# Shaping a nanobody against a DNA repair methyltransferase

A proline in a loop near the target's N terminus marked this binding site, alongside a largely nonpolar helix face and a pair of aspartates. The target was methylated-DNA--protein-cysteine methyltransferase from the Terrabacteria group, and the binder was a 112-residue nanobody.

Target sequence: MDYLATIDSPVGSVTVASDGEAIVGLWLEGQKHFEATLEAAEDHPDLPVLVEARAWLERYFAGDDPGALPPVNPRGTAFQQRVWALLAEIPYGQLTTYGWIARRIEEQTGTRTSARAVGSAVGRNPISIILPCHRVVGSTGSLTGYAGGLDKKIALLGIEGIDVDALSMPKKDVAL

Starting nanobody: EVQLVESGGGLVQAGGSLRLSCVASGITISNKIMAWYRQPPGNERDWVATIFSDSPLYADSVKGRFTVSRDNAKNTLYLQMNSLEPEDTATYYCWDITKHIWGQGTLVTVSS

This is the structural model for those sequences.
Amino acid sequence: MDYLATIDSPVGSVTVASDGEAIVGLWLEGQKHFEATLEAAEDHPDLPVLVEARAWLERYFAGDDPGALPPVNPRGTAFQQRVWALLAEIPYGQLTTYGWIARRIEEQTGTRTSARAVGSAVGRNPISIILPCHRVVGSTGSLTGYAGGLDKKIALLGIEGIDVDALSMPKKDVAL
Amino acid sequence: EVQLVESGGGLVQAGGSLRLSCVASGITISNKIMAWYRQPPGNERDWVATIFSDSPLYADSVKGRFTVSRDNAKNTLYLQMNSLEPEDTATYYCWDITKHIWGQGTLVTVSS
Repeated sequence: MDYLATIDSPVGSVTVASDGEAIVGLWLEGQKHFEATLEAAEDHPDLPVLVEARAWLERYFAGDDPGALPPVNPRGTAFQQRVWALLAEIPYGQLTTYGWIARRIEEQTGTRTSARAVGSAVGRNPISIILPCHRVVGSTGSLTGYAGGLDKKIALLGIEGIDVDALSMPKKDVAL
Repeated sequence: EVQLVESGGGLVQAGGSLRLSCVASGITISNKIMAWYRQPPGNERDWVATIFSDSPLYADSVKGRFTVSRDNAKNTLYLQMNSLEPEDTATYYCWDITKHIWGQGTLVTVSS
């Protein structure tokens, strides 16, 4: 049984899900793969971990570094979970690249890893914002796609104080 | 240098209306992601509205009562606030999210 809370945000309605102890999902209204990993669920906004997540998001959306993440438990393959764990290490207001993540996984596992495989896993991140997939860009600073749409990625980066005018727009992955 | 300057705040009775203005200088706001936030006395800053190009989003607490808009010719963002309630009492800030630039704020006090 999963538990839900819905939160207003400057980037639209946010749905947060928990397994009772940890966050298992966070989805922006209308994002790709919305609720794809969600199990049978009911509203329980007063659940302690969901209260913690709301407070964390309120600080984030106020333009502040929200500090330590709430507990997370994203559901996915072993490879996806490795990628998502590396997302959690990207500091607030900083960027990384798909290639850097791929090299980090190669160091950890000894297995060759492509930036393309990393990109697929990043796009399926079930815990948006808290696991900061919006902080991942192409090697030339290209804003690649984002499950919630490119304008929402731009807004999240701007909230964190990143100069989005210094980044480049993807030609084939046109944002809404 | 880029500045955002809010105005239009003041004291108003419950049920009243105010229009807030945020005048931008040093930057053109016509295609920027802009927002209104408010900070109630003694509380954290809360989101009120966002405008993406010409597509607005609103917090549930203000939907149907508040309208965000921009006038590109005047380089100004507006917040029209109708049916004001005491809970709307706060300092209101405009924010250029893309440039991470806040205005200085304008105080709105709604009395019962």

Every structure and every effect on binding described here was computed, not measured. Residues were numbered sequentially along each chain, without an antibody numbering scheme.

In the starting model, the nanobody's W47, T50, F52 and L57 covered target residues D8 to V11, including the proline, P10. Its I33 and I97 lay against the target helix around A155, H100 met the end of that helix, and K99 paired with target D165. Each candidate was made from, and compared with, the best design so far, called the template. All mutations were in the nanobody.

## The acidic edge

The first candidate, A59T with K99T, was a better predicted binder. In CDR3, T99 traded the lysine's salt bridge to target D165 for simple contact with D163 and D165, while position 59 lost a faint touch on target D8. Elsewhere, I33, F52 and T98 gained contacts along the target helix, and H100 let go of target I159. Neither mutation could be credited alone, and both entered the template.

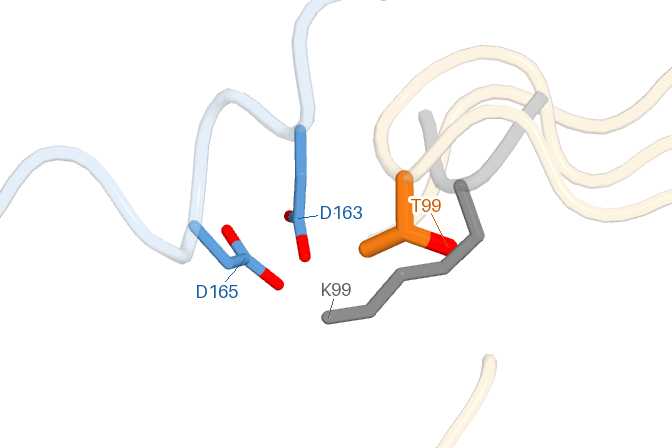
K99T is shown beside target D163 and D165, with the old side chain gray, the new one orange and target residues blue. Throughout, dashed lines are the polar contacts of just the one model drawn; only those that persist from model to model count as bonds in the text.

K32H with the reversion T99K came out ahead in the prediction. K32 in CDR1 had formed a salt bridge with target D165, whereas H32 made no lasting contact. The restored K99 paired with both D163 and D165, and H100 regained its hydrogen bond to target I159. One well-placed lysine may have served this acidic patch better. Both mutations were kept.

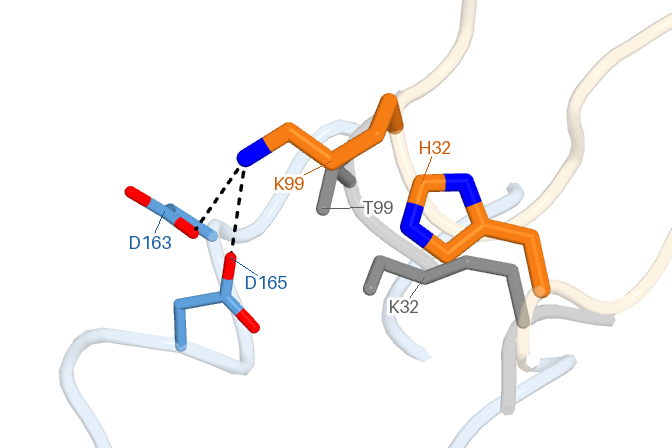
T99K and K32H are shown with target D163 and D165.

## The helix face and its end

I33Y with T98N was predicted to be neutral, so the template stayed unchanged. The larger Y33 kept target A155 and exchanged I154 for V11 and D151, while residue 98 only grazed the target before and after. Hydrogen bonds from T59 and D60 to target D8 disappeared, possibly offsetting any gain.

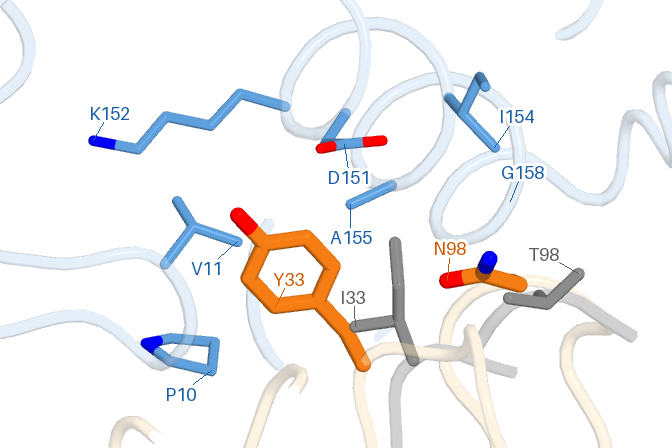
I33Y and T98N are shown among target residues including V11, D151, I154 and A155.

A candidate combining T50W, F52Q, K99N and H100F ranked far worse and was dropped. It could not be placed reliably on the target, leaving only the old contacts as clues. T50 had hydrogen-bonded to the backbone of target P10, and H100 to that of G158 and I159. F52 had rested on target V11, D151 and K152, and K99 had supplied salt bridges. Disturbing any of these could have mattered.

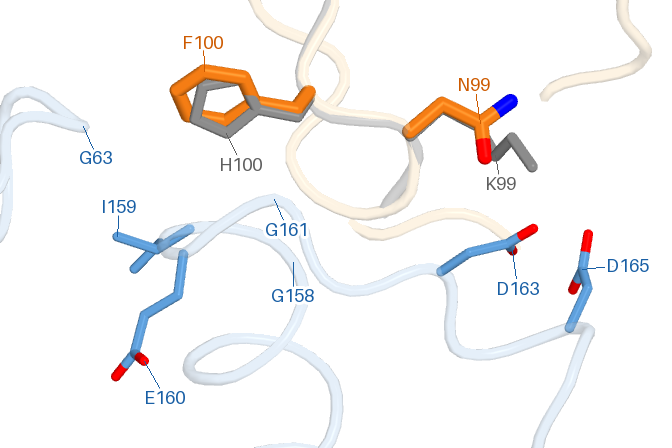
H100F and K99N are laid onto the template's pose near target G158, I159, D163 and D165.

L57A with H100D was predicted to impair binding severely, and no dependable complex emerged. Alanine shortened a side chain that had reached target V11. Aspartate put a negative charge where histidine had bonded to the helix's C-terminal end, whose exposed carbonyl oxygens would be expected to repel it. Neither was kept.

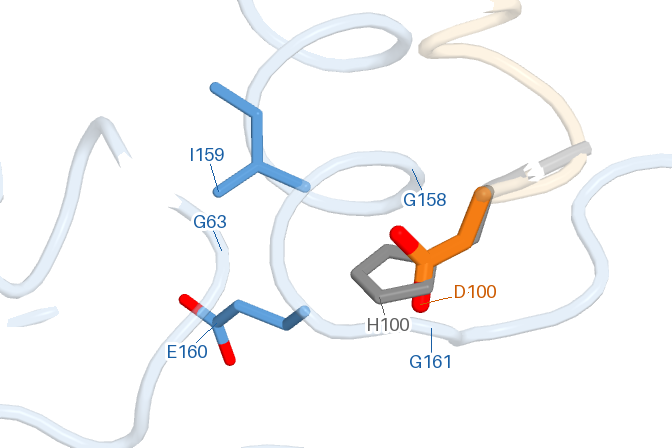
H100D is laid onto the template's pose beside target G63 and G158 to G161.

I33Y and T98N returned together with S55Y and T59A, and this candidate ranked better. Y33 again spanned target V11, D151 and A155, N98 stayed marginal, and I97 exchanged target G158 for P10 and I159. Comparison with the neutral pair pointed to S55Y, T59A or both. Their own contacts did not explain the gain, since position 55 made no steady contact and A59 gave up a hydrogen bond to target D8. All four mutations were carried forward.

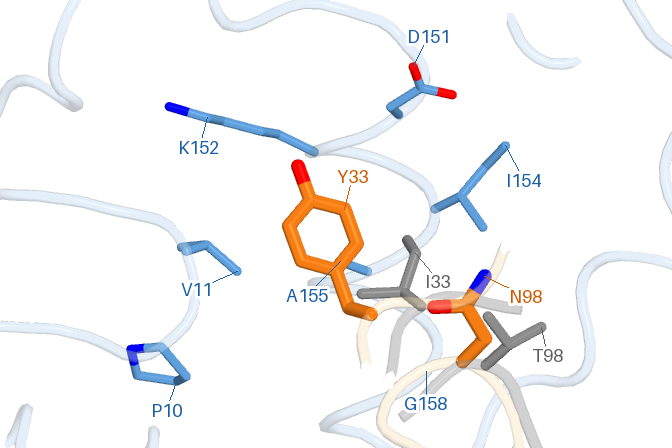
I33Y and T98N are shown with target P10, V11 and helix residues including D151 and A155.

The combination of N31D, Y33I, F52K and H100N was a far poorer predicted binder and was set aside, its binding mode uncertain. N31 had made no stable contact, and isoleucine had served at position 33 earlier. Suspicion therefore fell on the loss of the F52 ring against target D151 and of the H100 ring against target G63 and G161.

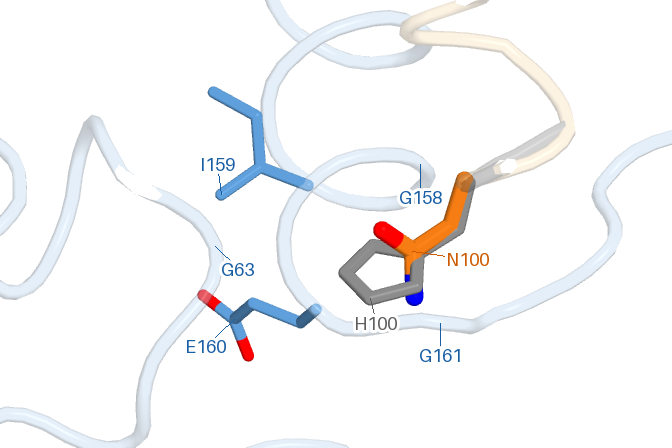
H100N is laid onto the template's pose near target G63, G158, I159 and G161.

## Between the proline loop and the helix

W95F with N98L came out far behind in the prediction and was not retained. W95 had stretched across target A62, G63 and I159, a surface that the smaller phenylalanine might not cover. N98 had only brushed the helix. Without a trustworthy model of the complex, the role of each mutation remained open.

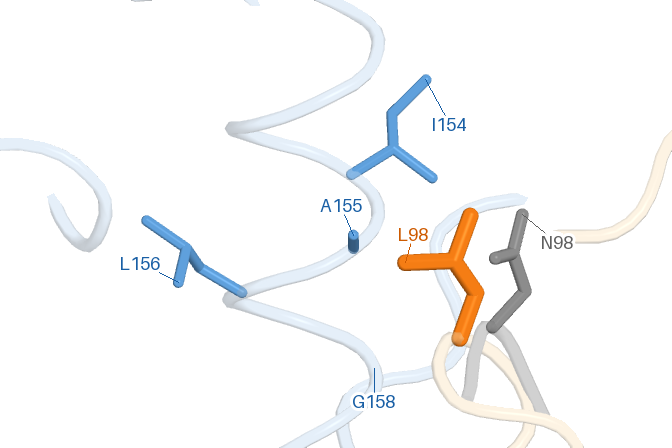
N98L is laid onto the template's pose beside target I154, A155, L156 and G158.

Together, Y33W, T50F, L57I and I97V were predicted to be strongly deleterious. W33 gained a hydrogen bond to the backbone of target D151 but left V11. F50 touched target P10 and I159 but lacked the hydroxyl that had bonded to the P10 backbone. I57 added contact with P10, while the shorter V97 lost P10 and I159, and W95 came away from target A62 and G63. The new contacts apparently did not replace the old fit, and the template stood.

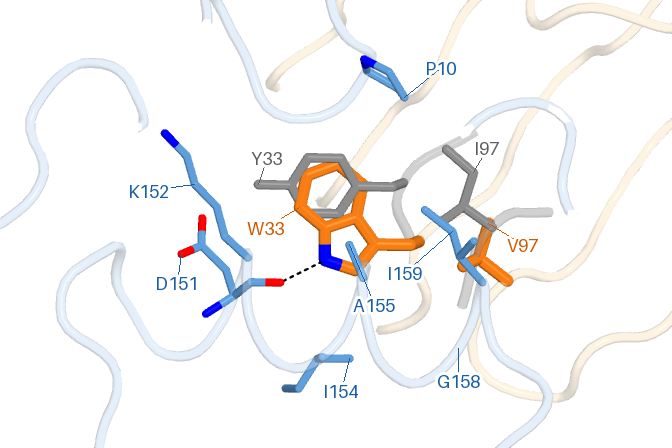
Y33W and I97V are shown with target residues including P10, D151, A155 and I159.

T50V with N98D ranked far worse and was discarded, with no convincing bound arrangement. Valine resembles threonine in shape but offers no hydroxyl to the backbone of target P10. D98 also brought a negative charge toward an already acidic site. Either could have been responsible.

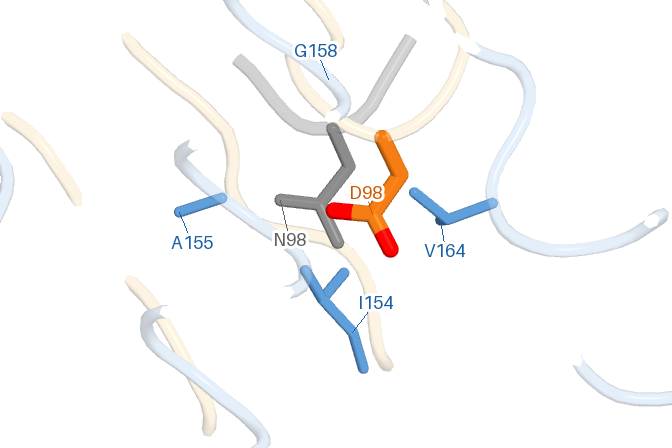
N98D is shown near target I154, A155, G158 and V164.

N98T with H100N gave a much poorer predicted binder, and neither was adopted. N100 still bonded to the backbone of target I159, but lost the bond to G158 and the contacts with G63 and G161. New contacts from Y33 to target D151 and K152 did not compensate. Because T98 only skimmed the target and had appeared in earlier templates, H100N was the likelier cause. A flat ring can lie closely against glycines, which may explain why hydrogen bonding alone seemed insufficient.

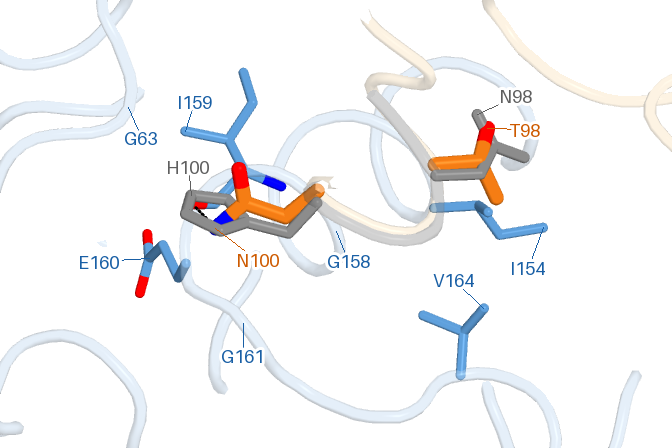
H100N and N98T are shown with target residues including G63, G158, I159 and G161.

## The CDR1, CDR2 and CDR3 flanks

Y33L, F52K, S53L and Y55I were jointly predicted to impair binding greatly. No reliable complex was obtained, and the template was retained. Positions 53 and 55 had lacked steady contacts, whereas Y33 and F52 had both leaned on target D151. Removing those rings plausibly cost more than a lysine near that aspartate could return.

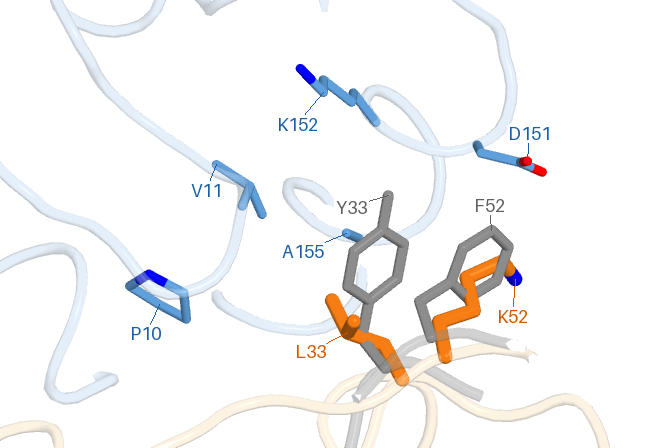
Y33L and F52K are shown with target P10, V11, D151, K152 and A155.

The candidate carrying F52H, W95H, N98T and K99Y fell far behind in the prediction and was dropped. Its placement was unresolved. Smaller, more polar histidines replaced the rings that had covered target D151 and the A62, G63 and I159 patch, and tyrosine could not reproduce the salt bridges of K99.

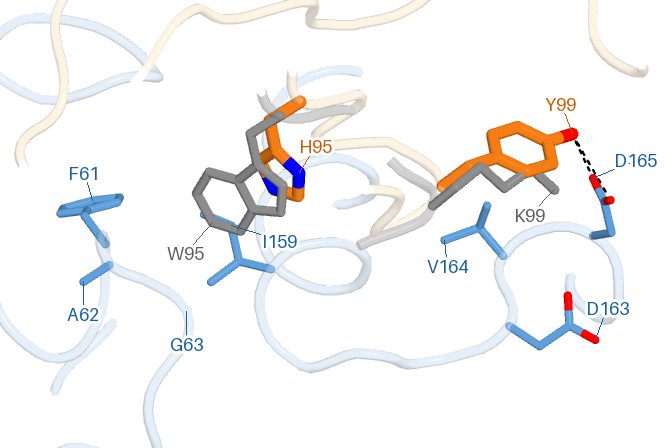
K99Y and W95H are shown with target residues including A62, G63, I159, D163 and D165.

T50W, F52Y, I97L and K99Y ranked far worse as a set and were not kept. No credible complex was available to inspect. Tryptophan may have crowded target P10, leucine may have fitted less well among target P10, A155 and I159, and position 99 again lost its charge.

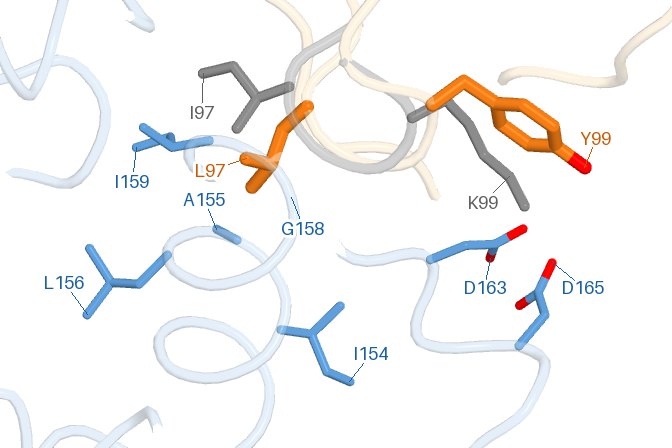
I97L and K99Y are laid onto the template's pose near target A155, I159, D163 and D165.

T28S with Y33L was predicted to be highly deleterious, leaving the binding mode undefined and the template unchanged. T28 had no lasting target contact, so the likelier cause was losing the reach of Y33 across target V11, D151 and A155. Since isoleucine had been tolerated there earlier, side-chain shape or the surrounding mutations probably mattered more than aromaticity itself.

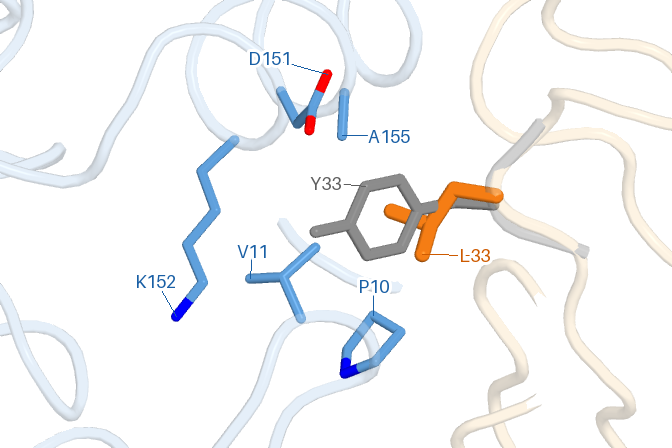
Y33L is laid onto the template's pose among target P10, V11, D151, K152 and A155.

N98V with K99R was a poorer predicted binder and was not adopted. V98 settled against target I154 and V164, where asparagine had made only glancing contacts. R99, although still positive, lost the salt bridges to target D163 and D165. I97 also left target P10, and H100 left G63. The first candidate had ranked better without K99, so the lost salt bridges may not have been the whole explanation.

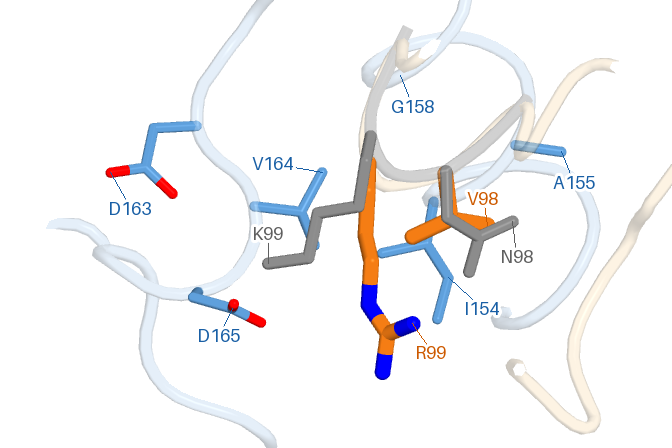
N98V and K99R are shown with target residues including I154, D163, V164 and D165.

## The whole interface

The best design was the sixth candidate, which differed from the start by K32H, I33Y, S55Y and T98N. It was a far better predicted binder than the starting nanobody, and its interface was modelled with confidence.

Final nanobody: EVQLVESGGGLVQAGGSLRLSCVASGITISNHYMAWYRQPPGNERDWVATIFSDYPLYADSVKGRFTVSRDNAKNTLYLQMNSLEPEDTATYYCWDINKHIWGQGTLVTVSS

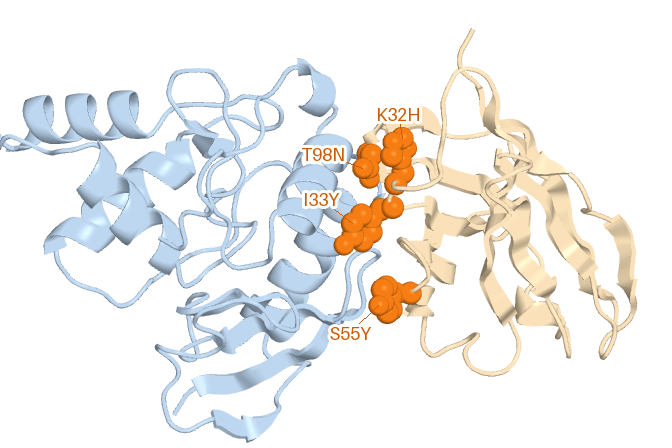
The final complex is shown with the target pale blue, the nanobody pale orange and the side chains that differ from the start as orange spheres.

The predictions favored a histidine at nanobody position 100, able both to lie against the target's glycines and to hydrogen-bond to the end of its helix. At the proline loop they favored a small hydroxyl-bearing residue at 50, flanked by nonpolar W47 and L57. A broad tryptophan at 95 and an isoleucine at 97 covered the surface around target I159, Y33 and F52 met the helix near D151, and Y37 bonded to the backbone of target F61. A lysine at 99 suited the acidic edge, though it was not indispensable.

The predictions disfavored candidates that replaced H100, put bulky or purely nonpolar residues at 50, shrank W95, replaced F52, placed leucine at 33 or added negative charge near the helix end. Because every candidate carried several mutations, these preferences remained inferences from combinations.